# Side-chain swaps in a nanobody against a Phocaeicola nucleotidyltransferase domain protein

A phenylalanine, set on a helix beside a cysteine, marks this largely helical site on the polymerase beta nucleotidyltransferase domain-containing protein of Phocaeicola. The binder was a nanobody of 117 residues.

Target sequence: MFQYLKLVKSMLCLDECKAKLVSFKQCFGHEFGIKSIGIFGSVARQENREDSDLDIVVDIDNPTLSTMYTLKTVLTEMFHCEIDLVRFRSSLPPFLKQNIEKEAIYV

Starting nanobody: EVQLVESGGGLVQPGGSLTLSCAASGFTSSNYIHAWYRQAPGKKRELVAFIVGESLTNYMDSVKGRFTISRDNAKNSVYLQMNSLRAEDTAVYYCAALNFDTPELSWGQGTLVTVSS

Backbone model:
């Protein structure tokens, strides 16, 4: 008989990730100046694996480098995984903008 | 179920120091953001500082360098060390906790800090 909880708990679940982001935005969104925040990439497509990064897109009014670093670090603590945090801006590579527009799930 | 109880408020002169404590009961999970808020008379409640995990902290600009948030998981307690106090720090200070896993926000009853000559 295997300890299956250990194996199941290592995978990111989209619904759980969404619920955590909803709570974070409600409580601290104004502090970080967050206009919108969403999940994209393999977790949003439900194609992620056990060690996948969590790809997060955020729209923030006038962030500092400290704002973005703090946000990434808090999200890393919340999700216990590598966070790929992308600030949405007009200067993003067109392919990345298109992928975010196609697949991002905003909370 | 979850209860937060603040203590350590009081009257202090400008330039003085106070330590606020927030005792948590009803859980021992580390899946919380702990925060201190304050509300001065006639003002909105504002976030002062928060701590995530063991040591990830953030502060509002007006208290940075003067206030320090910390936690002691063995005692289920969160602290706010306030140094170089100013009259504008006068407020009721509230402890708050957000559970990441159930999305639940809990508040303490508040403790009054008065900075006055």
């Amino acid at each position: 008989m295997f300890q299956y909880l250990k194996l199941v708990k290592s995978m990111l679940c989209l619904d759980e990730c969404k619920a955590k982001l909803v709570s974070f935005k409600q409580c601290f969104g104004h502090e970080f100046g967050i206009k919108s925040i969403g999940i994209f990439g393999s977790v949003a497509r439900q194609e992620n694996r056990e060690d996948s990064d969590l790809d997060i897109v955020v729209d923030i009014d006038n962030p500092t480098l400290s704002t973005m670093y703090t946000l990434k670090t808090v999200l890393t603590e919340m999700f216990h995984c590598e966070i790929d945090l992308v600030r949405f801006r007009s200067s993003l590579p067109p392919f990345l903008k298109q992928n975010i527009e196609k697949e991002a799930i905003y909370v | 179920e979850v209860q937060l109880v603040e203590s350590g408020g009081g009257l202090v002169q400008p330039g003085g120091s106070l330590t606020l404590s927030c005792a948590a009961s009803g859980f021992t999970s580390s899946n919380y953001i702990h925060a201190w808020y304050r509300q001065a008379p006639g003002k909105k409640r504002e976030l002062v500082a928060f701590i995530v995990g063991e040591s990830l902290t953030n502060y509002m600009d007006s208290v940075k360098g003067r206030f320090t948030i910390s936690r002691d998981n063995a005692k289920n307690s969160v602290y706010l060390q306030m140094n170089s106090l100013r009259a504008e720090d006068t407020a009721v200070y509230y402890c708050a906790a957000l559970n990441f896993d159930t999305p639940e926000l809990s508040w303490g009853q508040g403790t009054l800090v008065t900075v006055s000559s």

All structures, and every verdict on whether a swap strengthened, weakened or preserved binding, came from computation rather than measurement. Numbering is sequential along each chain and follows no antibody scheme.

That phenylalanine, target F28, shared the site with nonpolar C27, F32, V74 and M78, polar S23, T70 and T73, and charged K20, E31 and E77, among others. Each round altered the baseline, meaning the best nanobody so far.

## Round 1: N58R + L98F

In the starting binder, N58 of CDR2 grazed target T70, and L98 of CDR3 rested on target S23 and C27. Once both swaps were made, the binder was predicted to grip far more tightly, and it became the baseline.

R58 formed a salt bridge with target E31, hydrogen-bonded to the E31 backbone and T67, and lay against F32. F98 extended its predecessor's reach to target F24 and F28. Both larger side chains plausibly filled unused space, but their contributions could not be separated.

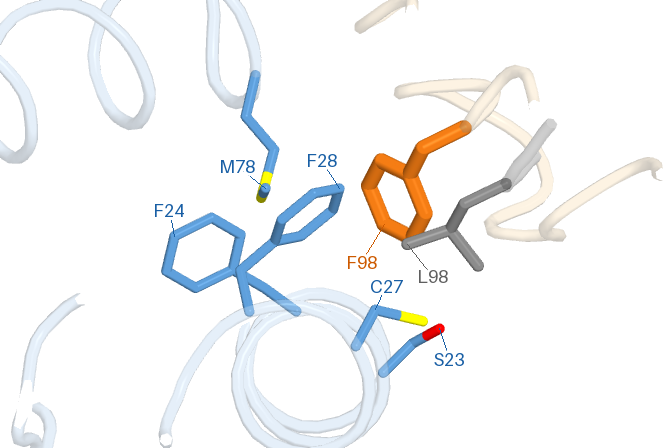
Binder swap L98F, with the old side chain in gray, the new one in orange, and target S23, F24, C27, F28 and M78 in blue. In every panel, a dashed line is a polar contact in that particular model; a bond that most other predictions lack is treated as absent in the text.

## Round 2: Y59D

Binder Y59, in CDR2, made only glancing contact with target E31. The swap was computed to be unfavorable and was dropped.

D59 found no stable partner, and neighboring R58 lost its contacts with target F32 and the E31 backbone. A carboxylate near acidic E31 may have been repelled, or the tyrosine may have helped position the arginine.

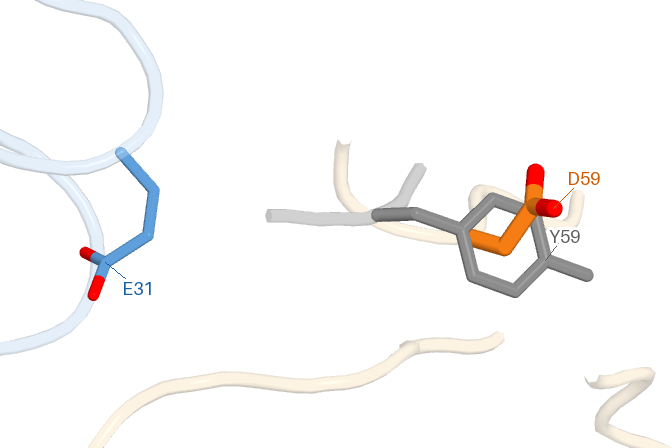
Binder swap Y59D beside target E31.

## Round 3: R58F + P103M

Binder R58 engaged target E31, F32 and T67, while P103 of CDR3 sat against target K20 and S23. Grafting these swaps onto the baseline loosened its predicted grip, so neither was kept.

F58 touched only target T70, its ring unable to reproduce arginine's polar bonds. M103 retained proline's partners, but binder D101 lost its salt bridge to target K20. Either swap could have been responsible.

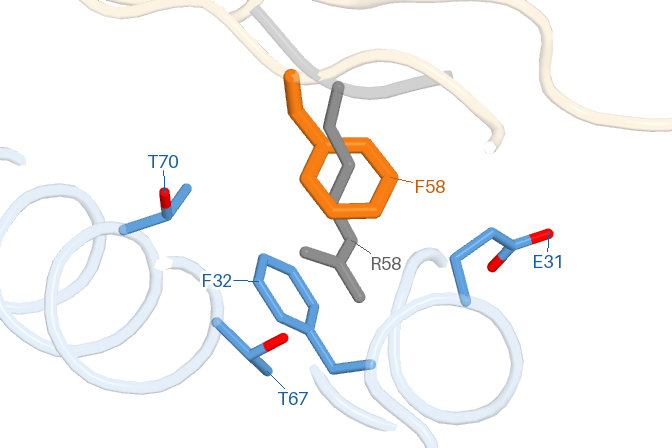
Binder swap R58F with target E31, F32, T67 and T70.

## Round 4: F98L + P103V

Binder F98 spanned target S23, F24, C27 and F28, and P103 met target K20 and S23. In the model this pair seemed to hurt binding severely, and the baseline stood.

L98 reached only target S23, while V103 lay against target A19 and K20. Losing the ring's nonpolar contacts was a likely cause, consistent with round 1, although the branched valine may have added to the cost.

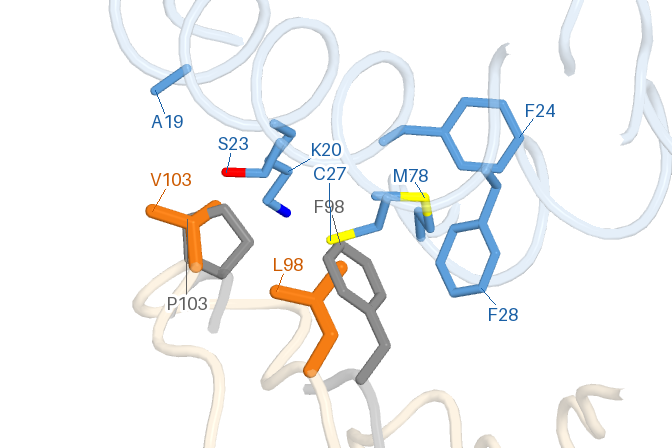
Binder swaps F98L + P103V with target A19, K20, S23, F24, C27, F28 and M78.

## Round 5: F100S

Binder F100, in CDR3, covered target V74, E77 and M78. When serine was tried, modelled binding dropped, and phenylalanine stayed.

S100 touched target H80 and made a backbone hydrogen bond to target K20, but gave up the ring's partners. A small polar side chain probably could not cover the nonpolar surface around target M78.

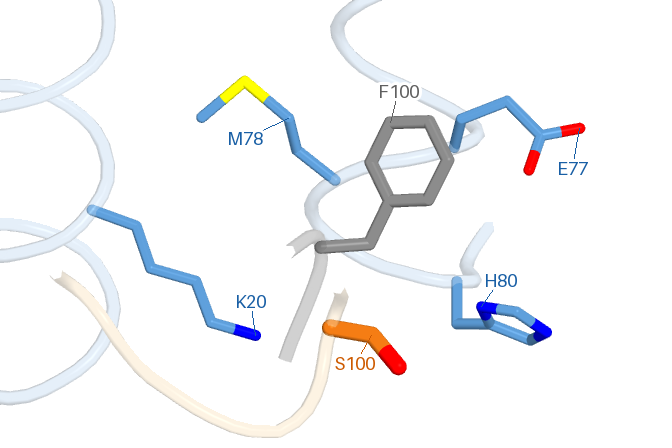
Binder swap F100S with target K20, E77, M78 and H80, the old binder overlaid on the new pose.

## Round 6: P103M

Binder P103, which abutted target K20 and S23, was now replaced alone. With methionine there, the binder was expected to hold the target far more loosely, and the swap was discarded.

M103 added contact with target M78, while the salt bridge from binder D101 to target K20 disappeared. The long side chain may have crowded CDR3 against the target despite the added contact. This swap alone could account for the decline in round 3.

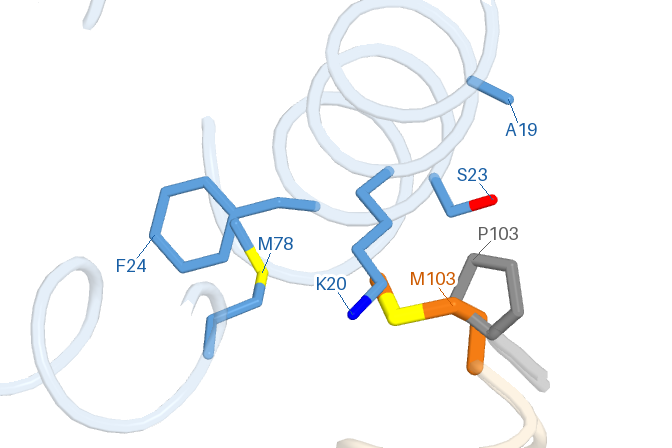
Binder swap P103M with target A19, K20, S23, F24 and M78.

## Round 7: I33H + L56H + R58L

Binder I33, in CDR1, touched target F28; L56, in CDR2, lay along target Y69, T70 and T73; and R58 engaged target E31, F32 and T67. The combination was predicted to be highly unfavorable and was not retained.

The variant could not be placed reliably on the target, so its contacts were unknown. A polar histidine beside target F28 and the removal of arginine's hydrogen bonds were both possible causes.

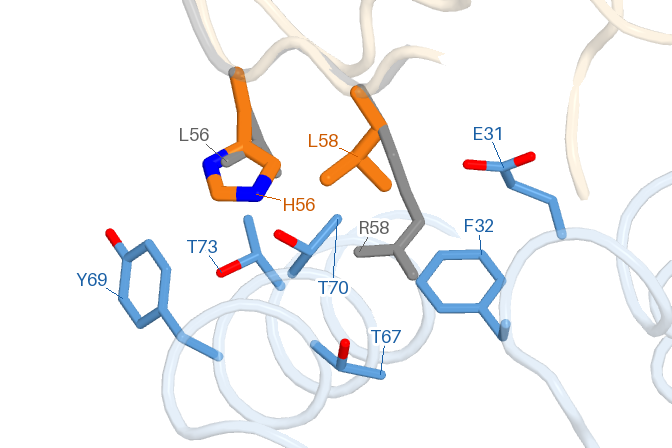
Binder swaps R58L + L56H with target E31, F32, T67, Y69, T70 and T73, the variant overlaid on the earlier design's pose.

## Round 8: L105V

Binder L105, in CDR3, leaned on target C27. Introducing valine weakened the computed grip, so leucine remained.

V105 only skimmed the cysteine, and binder F100 lost contact with target V74. Valine is also nonpolar, but was presumably too short to reach across the gap.

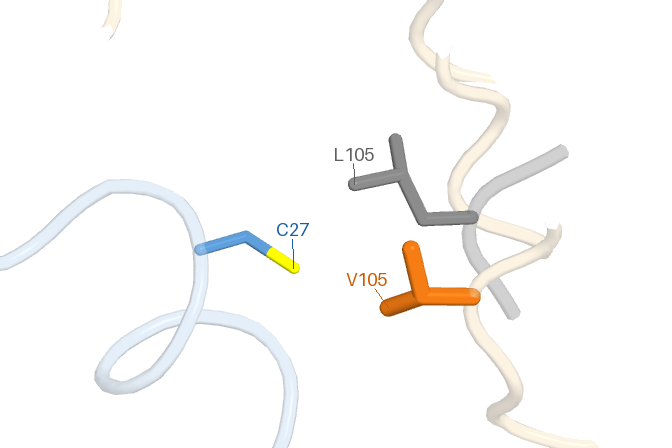
Binder swap L105V beside target C27.

## Round 9: L56V + F98Y + P103N

Binder L56 met target Y69, T70 and T73, F98 covered target S23, F24, C27 and F28, and P103 touched target K20 and S23. Together the swaps appeared to do great harm to predicted binding, and none was kept.

V56 retained only target T73, and Y98 hydrogen-bonded to target S23 but lost F24. N103 kept proline's partners, although binder D101 lost its salt bridge. The hydroxyl may have suited its nonpolar surroundings poorly, but no swap was isolated.

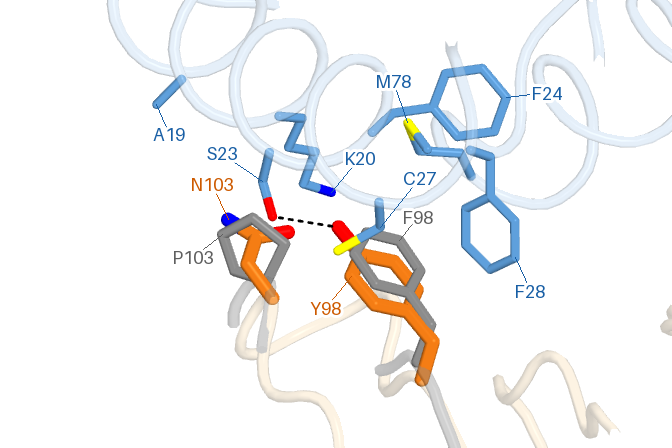
Binder swaps F98Y + P103N with target A19, K20, S23, F24, C27, F28 and M78.

## Round 10: R58H + F100L

Binder R58 paired with target E31 and also met F32 and T67, while F100 covered target V74, E77 and M78. With these swaps tried, binding held about steady in the model, and the baseline was unchanged.

H58 hydrogen-bonded to target E31, and L100 stayed on target M78. Binder N31 gained a hydrogen bond to the target E77 backbone, and binder D101 traded its salt bridge for a hydrogen bond to target H80. These gains may have offset the losses.

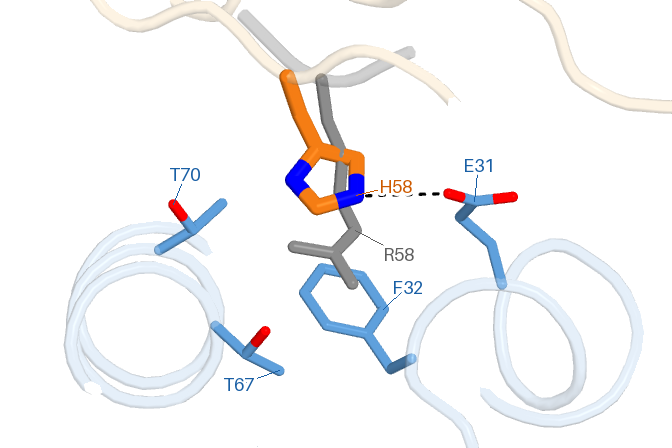
Binder swap R58H with target E31, F32, T67 and T70.

## Round 11: R58E + F100M

The same binder positions changed again, reversing the charge facing target E31 and replacing the ring over target V74, E77 and M78. Once altered, the binder was predicted to grip about as tightly as the baseline, which stayed in place.

E58 hydrogen-bonded to target S66 and T70, and M100 lay on target E77 and M78. Binder N31 and D101 gained the same hydrogen bonds as in round 10. The salt bridge to target E31 thus seemed replaceable, perhaps because nearby hydroxyl groups offered other partners.

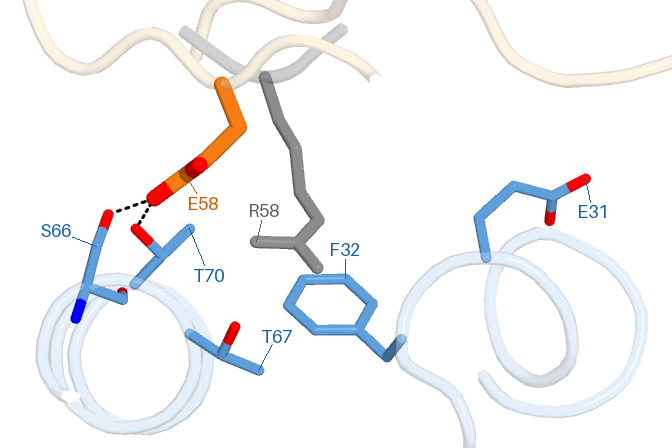
Binder swap R58E with target E31, F32, S66, T67 and T70.

## Round 12: L56H

Binder L56 rested against target Y69, T70 and T73. Histidine had no appreciable computed effect and was not adopted.

H56 touched only target T73, suggesting that the position could tolerate a smaller footprint. This swap was therefore unlikely to explain round 7 by itself.

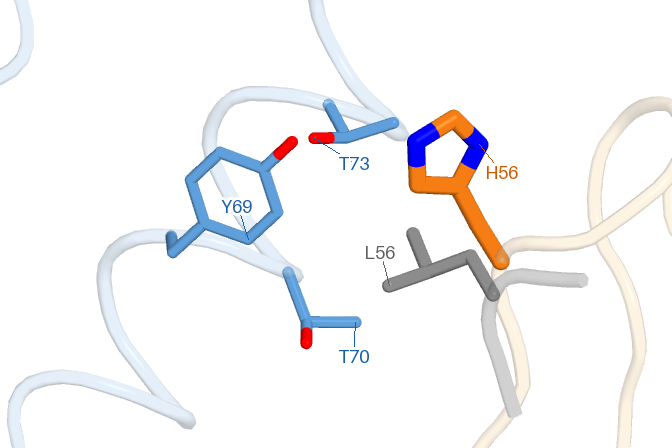
Binder swap L56H with target Y69, T70 and T73.

## Round 13: I33L + L56V + P103A

Binder I33 touched target F28, L56 met target Y69, T70 and T73, and P103 abutted target K20 and S23. Grafting all three swaps onto the baseline improved its predicted grip, and this variant became the new baseline.

L33 reached target V74 as well as F28, whereas V56 kept only target T73. A103 stayed against target K20 and made a backbone hydrogen bond to S23, possibly helped by the amide hydrogen that proline lacks. Binder D101 exchanged its salt bridge for hydrogen bonds to target K20 and H80, so losing that bridge was not in itself decisive. Credit could not yet be assigned to any one swap.

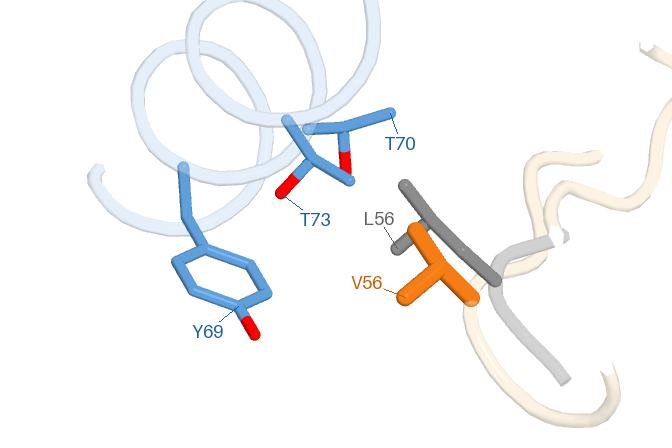
Binder swap L56V with target Y69, T70 and T73.

## Round 14: L33I

Binder L33, lying between target F28 and V74, was returned to isoleucine. The reversal seemed to hurt modelled binding badly, and leucine was retained.

I33 kept target F28 but lost V74, and binder D101 lost its hydrogen bonds to target K20 and H80. Because the two residues are isomers, shape was the likely cause: branching next to the backbone may have changed how the loops settled on the target.

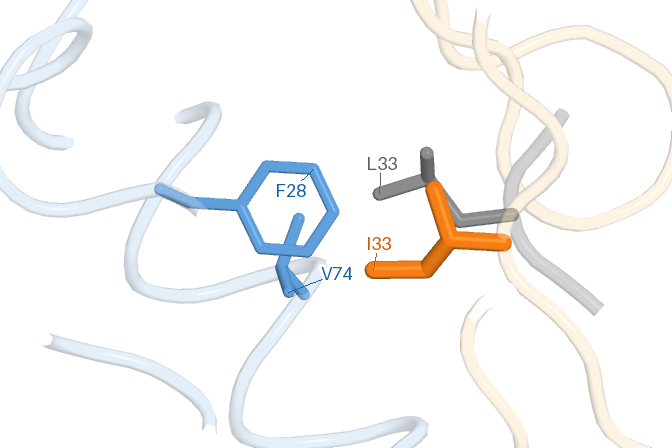
Binder swap L33I with target F28 and V74.

## Round 15: V52I + F98E + F100Y

Binder V52, in CDR2, brushed target T73, V74 and E77. F98 now sat on target C27, F28 and M78, and F100 on target V74, E77 and M78. The prediction was strongly unfavorable, and the swaps were set aside.

No trustworthy arrangement of the complex emerged. Burying a carboxylate among nonpolar side chains is costly, which made F98E a plausible cause, although the added bulk at the other positions could also have mattered.

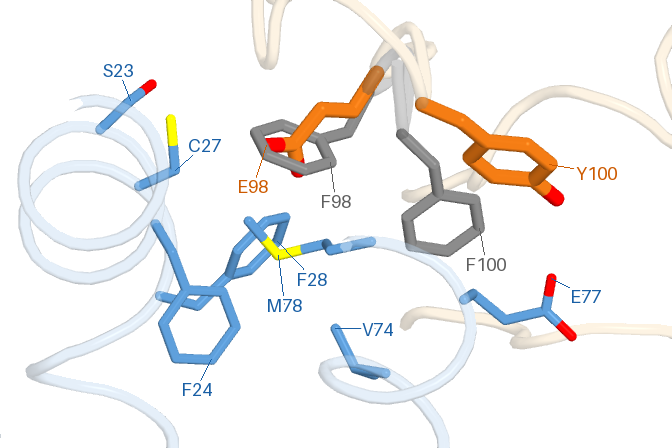
Binder swaps F98E + F100Y with target S23, F24, C27, F28, V74, E77 and M78, the variant overlaid on the earlier design's pose.

## Round 16: N31Q + F98I

Binder N31, in CDR1, lightly touched target E77 and H80, while F98 pressed on target C27, F28 and M78. Adding these swaps to the baseline greatly loosened its computed hold, and they were dropped.

Q31 remained marginal, grazing target H80. I98 met target S23 and C27 but missed F28 and M78, and binder R58 lost its hydrogen bonds to target T67 and the E31 backbone. As in round 4, an aliphatic residue seemed a poor substitute for the ring, though again it was not tested alone.

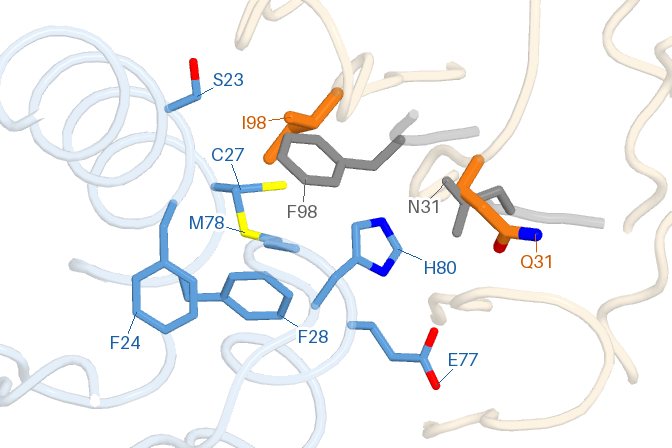
Binder swaps F98I + N31Q with target S23, F24, C27, F28, E77, M78 and H80.

## Round 17: F50P + A103I

Binder F50, in CDR2, lay against target F32 and T70, and A103 touched target K20 and hydrogen-bonded to S23. The pair was computed to be very unfavorable and was not carried forward.

The binding geometry was too uncertain to interpret. Proline could have distorted the strand while removing an aromatic surface, and isoleucine could have crowded position 103, as proposed for methionine.

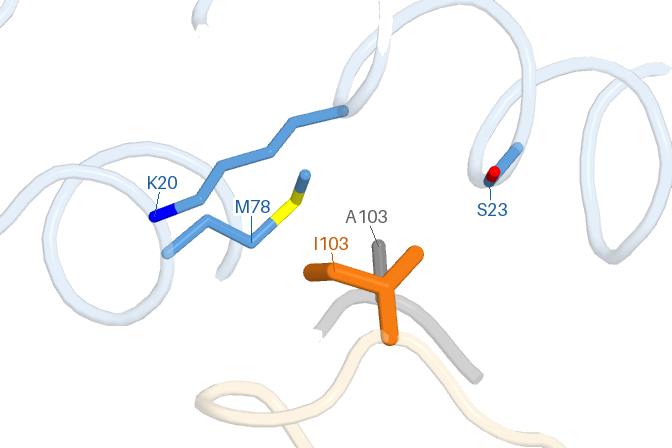
Binder swap A103I with target K20, S23 and M78.

## Round 18: E54G + V56T

In the binder's CDR2, E54 had no lasting contact with the target, and V56 touched target T73. Building both swaps into the baseline loosened its predicted grip, so neither stayed.

G54 likewise had no stable partner, while T56 met target T70 and T73. Farther away, binder F98 lost target M78, and binder D101 lost its hydrogen bonds to target K20 and H80. The local contacts did not explain the decline, though glycine may have made the loop more flexible.

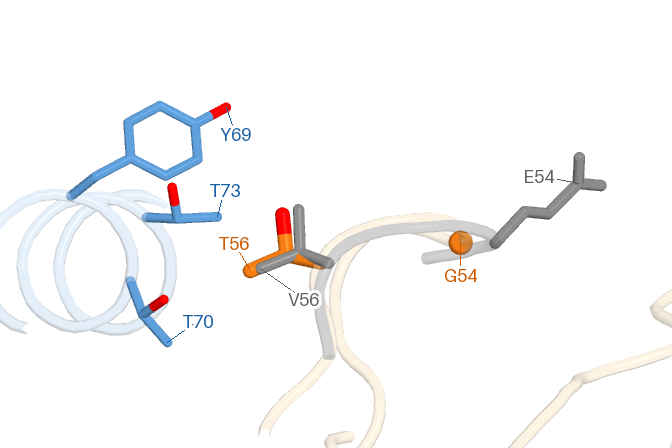
Binder swaps V56T + E54G with target Y69, T70 and T73.

## Round 19: V56L

Binder V56, in contact with target T73 alone, was returned to leucine. In the model this seemed to help binding, and the variant became the baseline.

L56 again spanned target Y69, T70 and T73, and binder framework residue Y37 gained a hydrogen bond to the target C27 backbone. Longer reach probably helped, although histidine had shed the same contacts without penalty in round 12, so they were not the whole explanation. The gain in round 13 had likely come despite L56V.

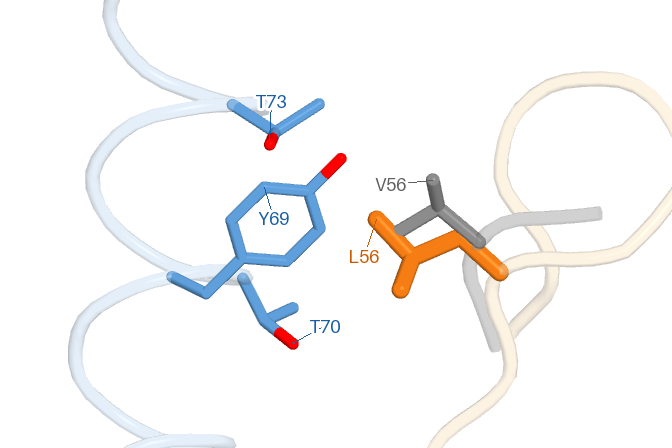
Binder swap V56L with target Y69, T70 and T73.

## The resulting design

The best design overall was that of round 19, which differed from the start by I33L + N58R + L98F + P103A. It was predicted to bind far better than the starting nanobody, through a confidently modelled interface.

Final nanobody: EVQLVESGGGLVQPGGSLTLSCAASGFTSSNYLHAWYRQAPGKKRELVAFIVGESLTRYMDSVKGRFTISRDNAKNSVYLQMNSLRAEDTAVYYCAAFNFDTAELSWGQGTLVTVSS

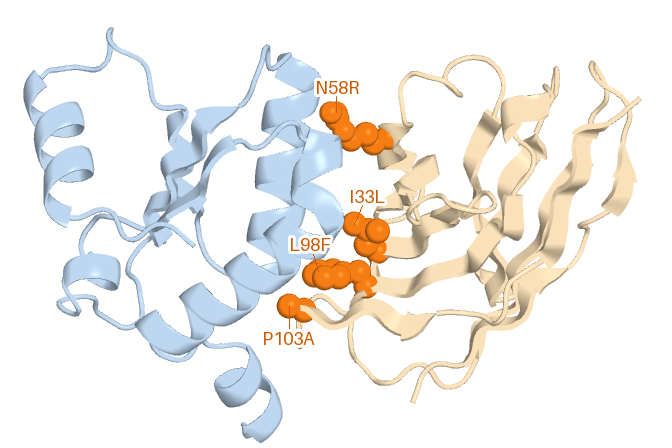
The whole final complex, with the target in pale blue, the binder in pale orange, and side chains that differ from the start as orange spheres.

## What the target wants from a binder

The predictions favored a closely fitted nonpolar core around target C27 and F28. Binder L33, L47, F50 and F98 surrounded F28, while F98 and L105 covered C27. Single swaps supported leucine over isoleucine at 33 and over valine at 105. Every variant that replaced F98 fared far worse, although each carried other swaps too.

Around this core, the models favored leucine over valine at binder position 56, along target Y69, T70 and T73, and tolerated histidine there. Position 100 suited a sizeable nonpolar residue over target M78, and position 58 a hydrogen-bonding side chain able to reach target E31 or nearby hydroxyl groups. Phenylalanine and arginine filled these roles, but leucine with histidine, or methionine with glutamate, did about as well. Position 103 appeared to suit a small residue such as alanine, with its backbone bonded to target S23.

The predictions argued against methionine at binder position 103, serine at 100 and aspartate at 59. Less directly, they disfavored proline at 50 and any charge or added polarity at 98, where a plain aromatic ring against target F28 fared best.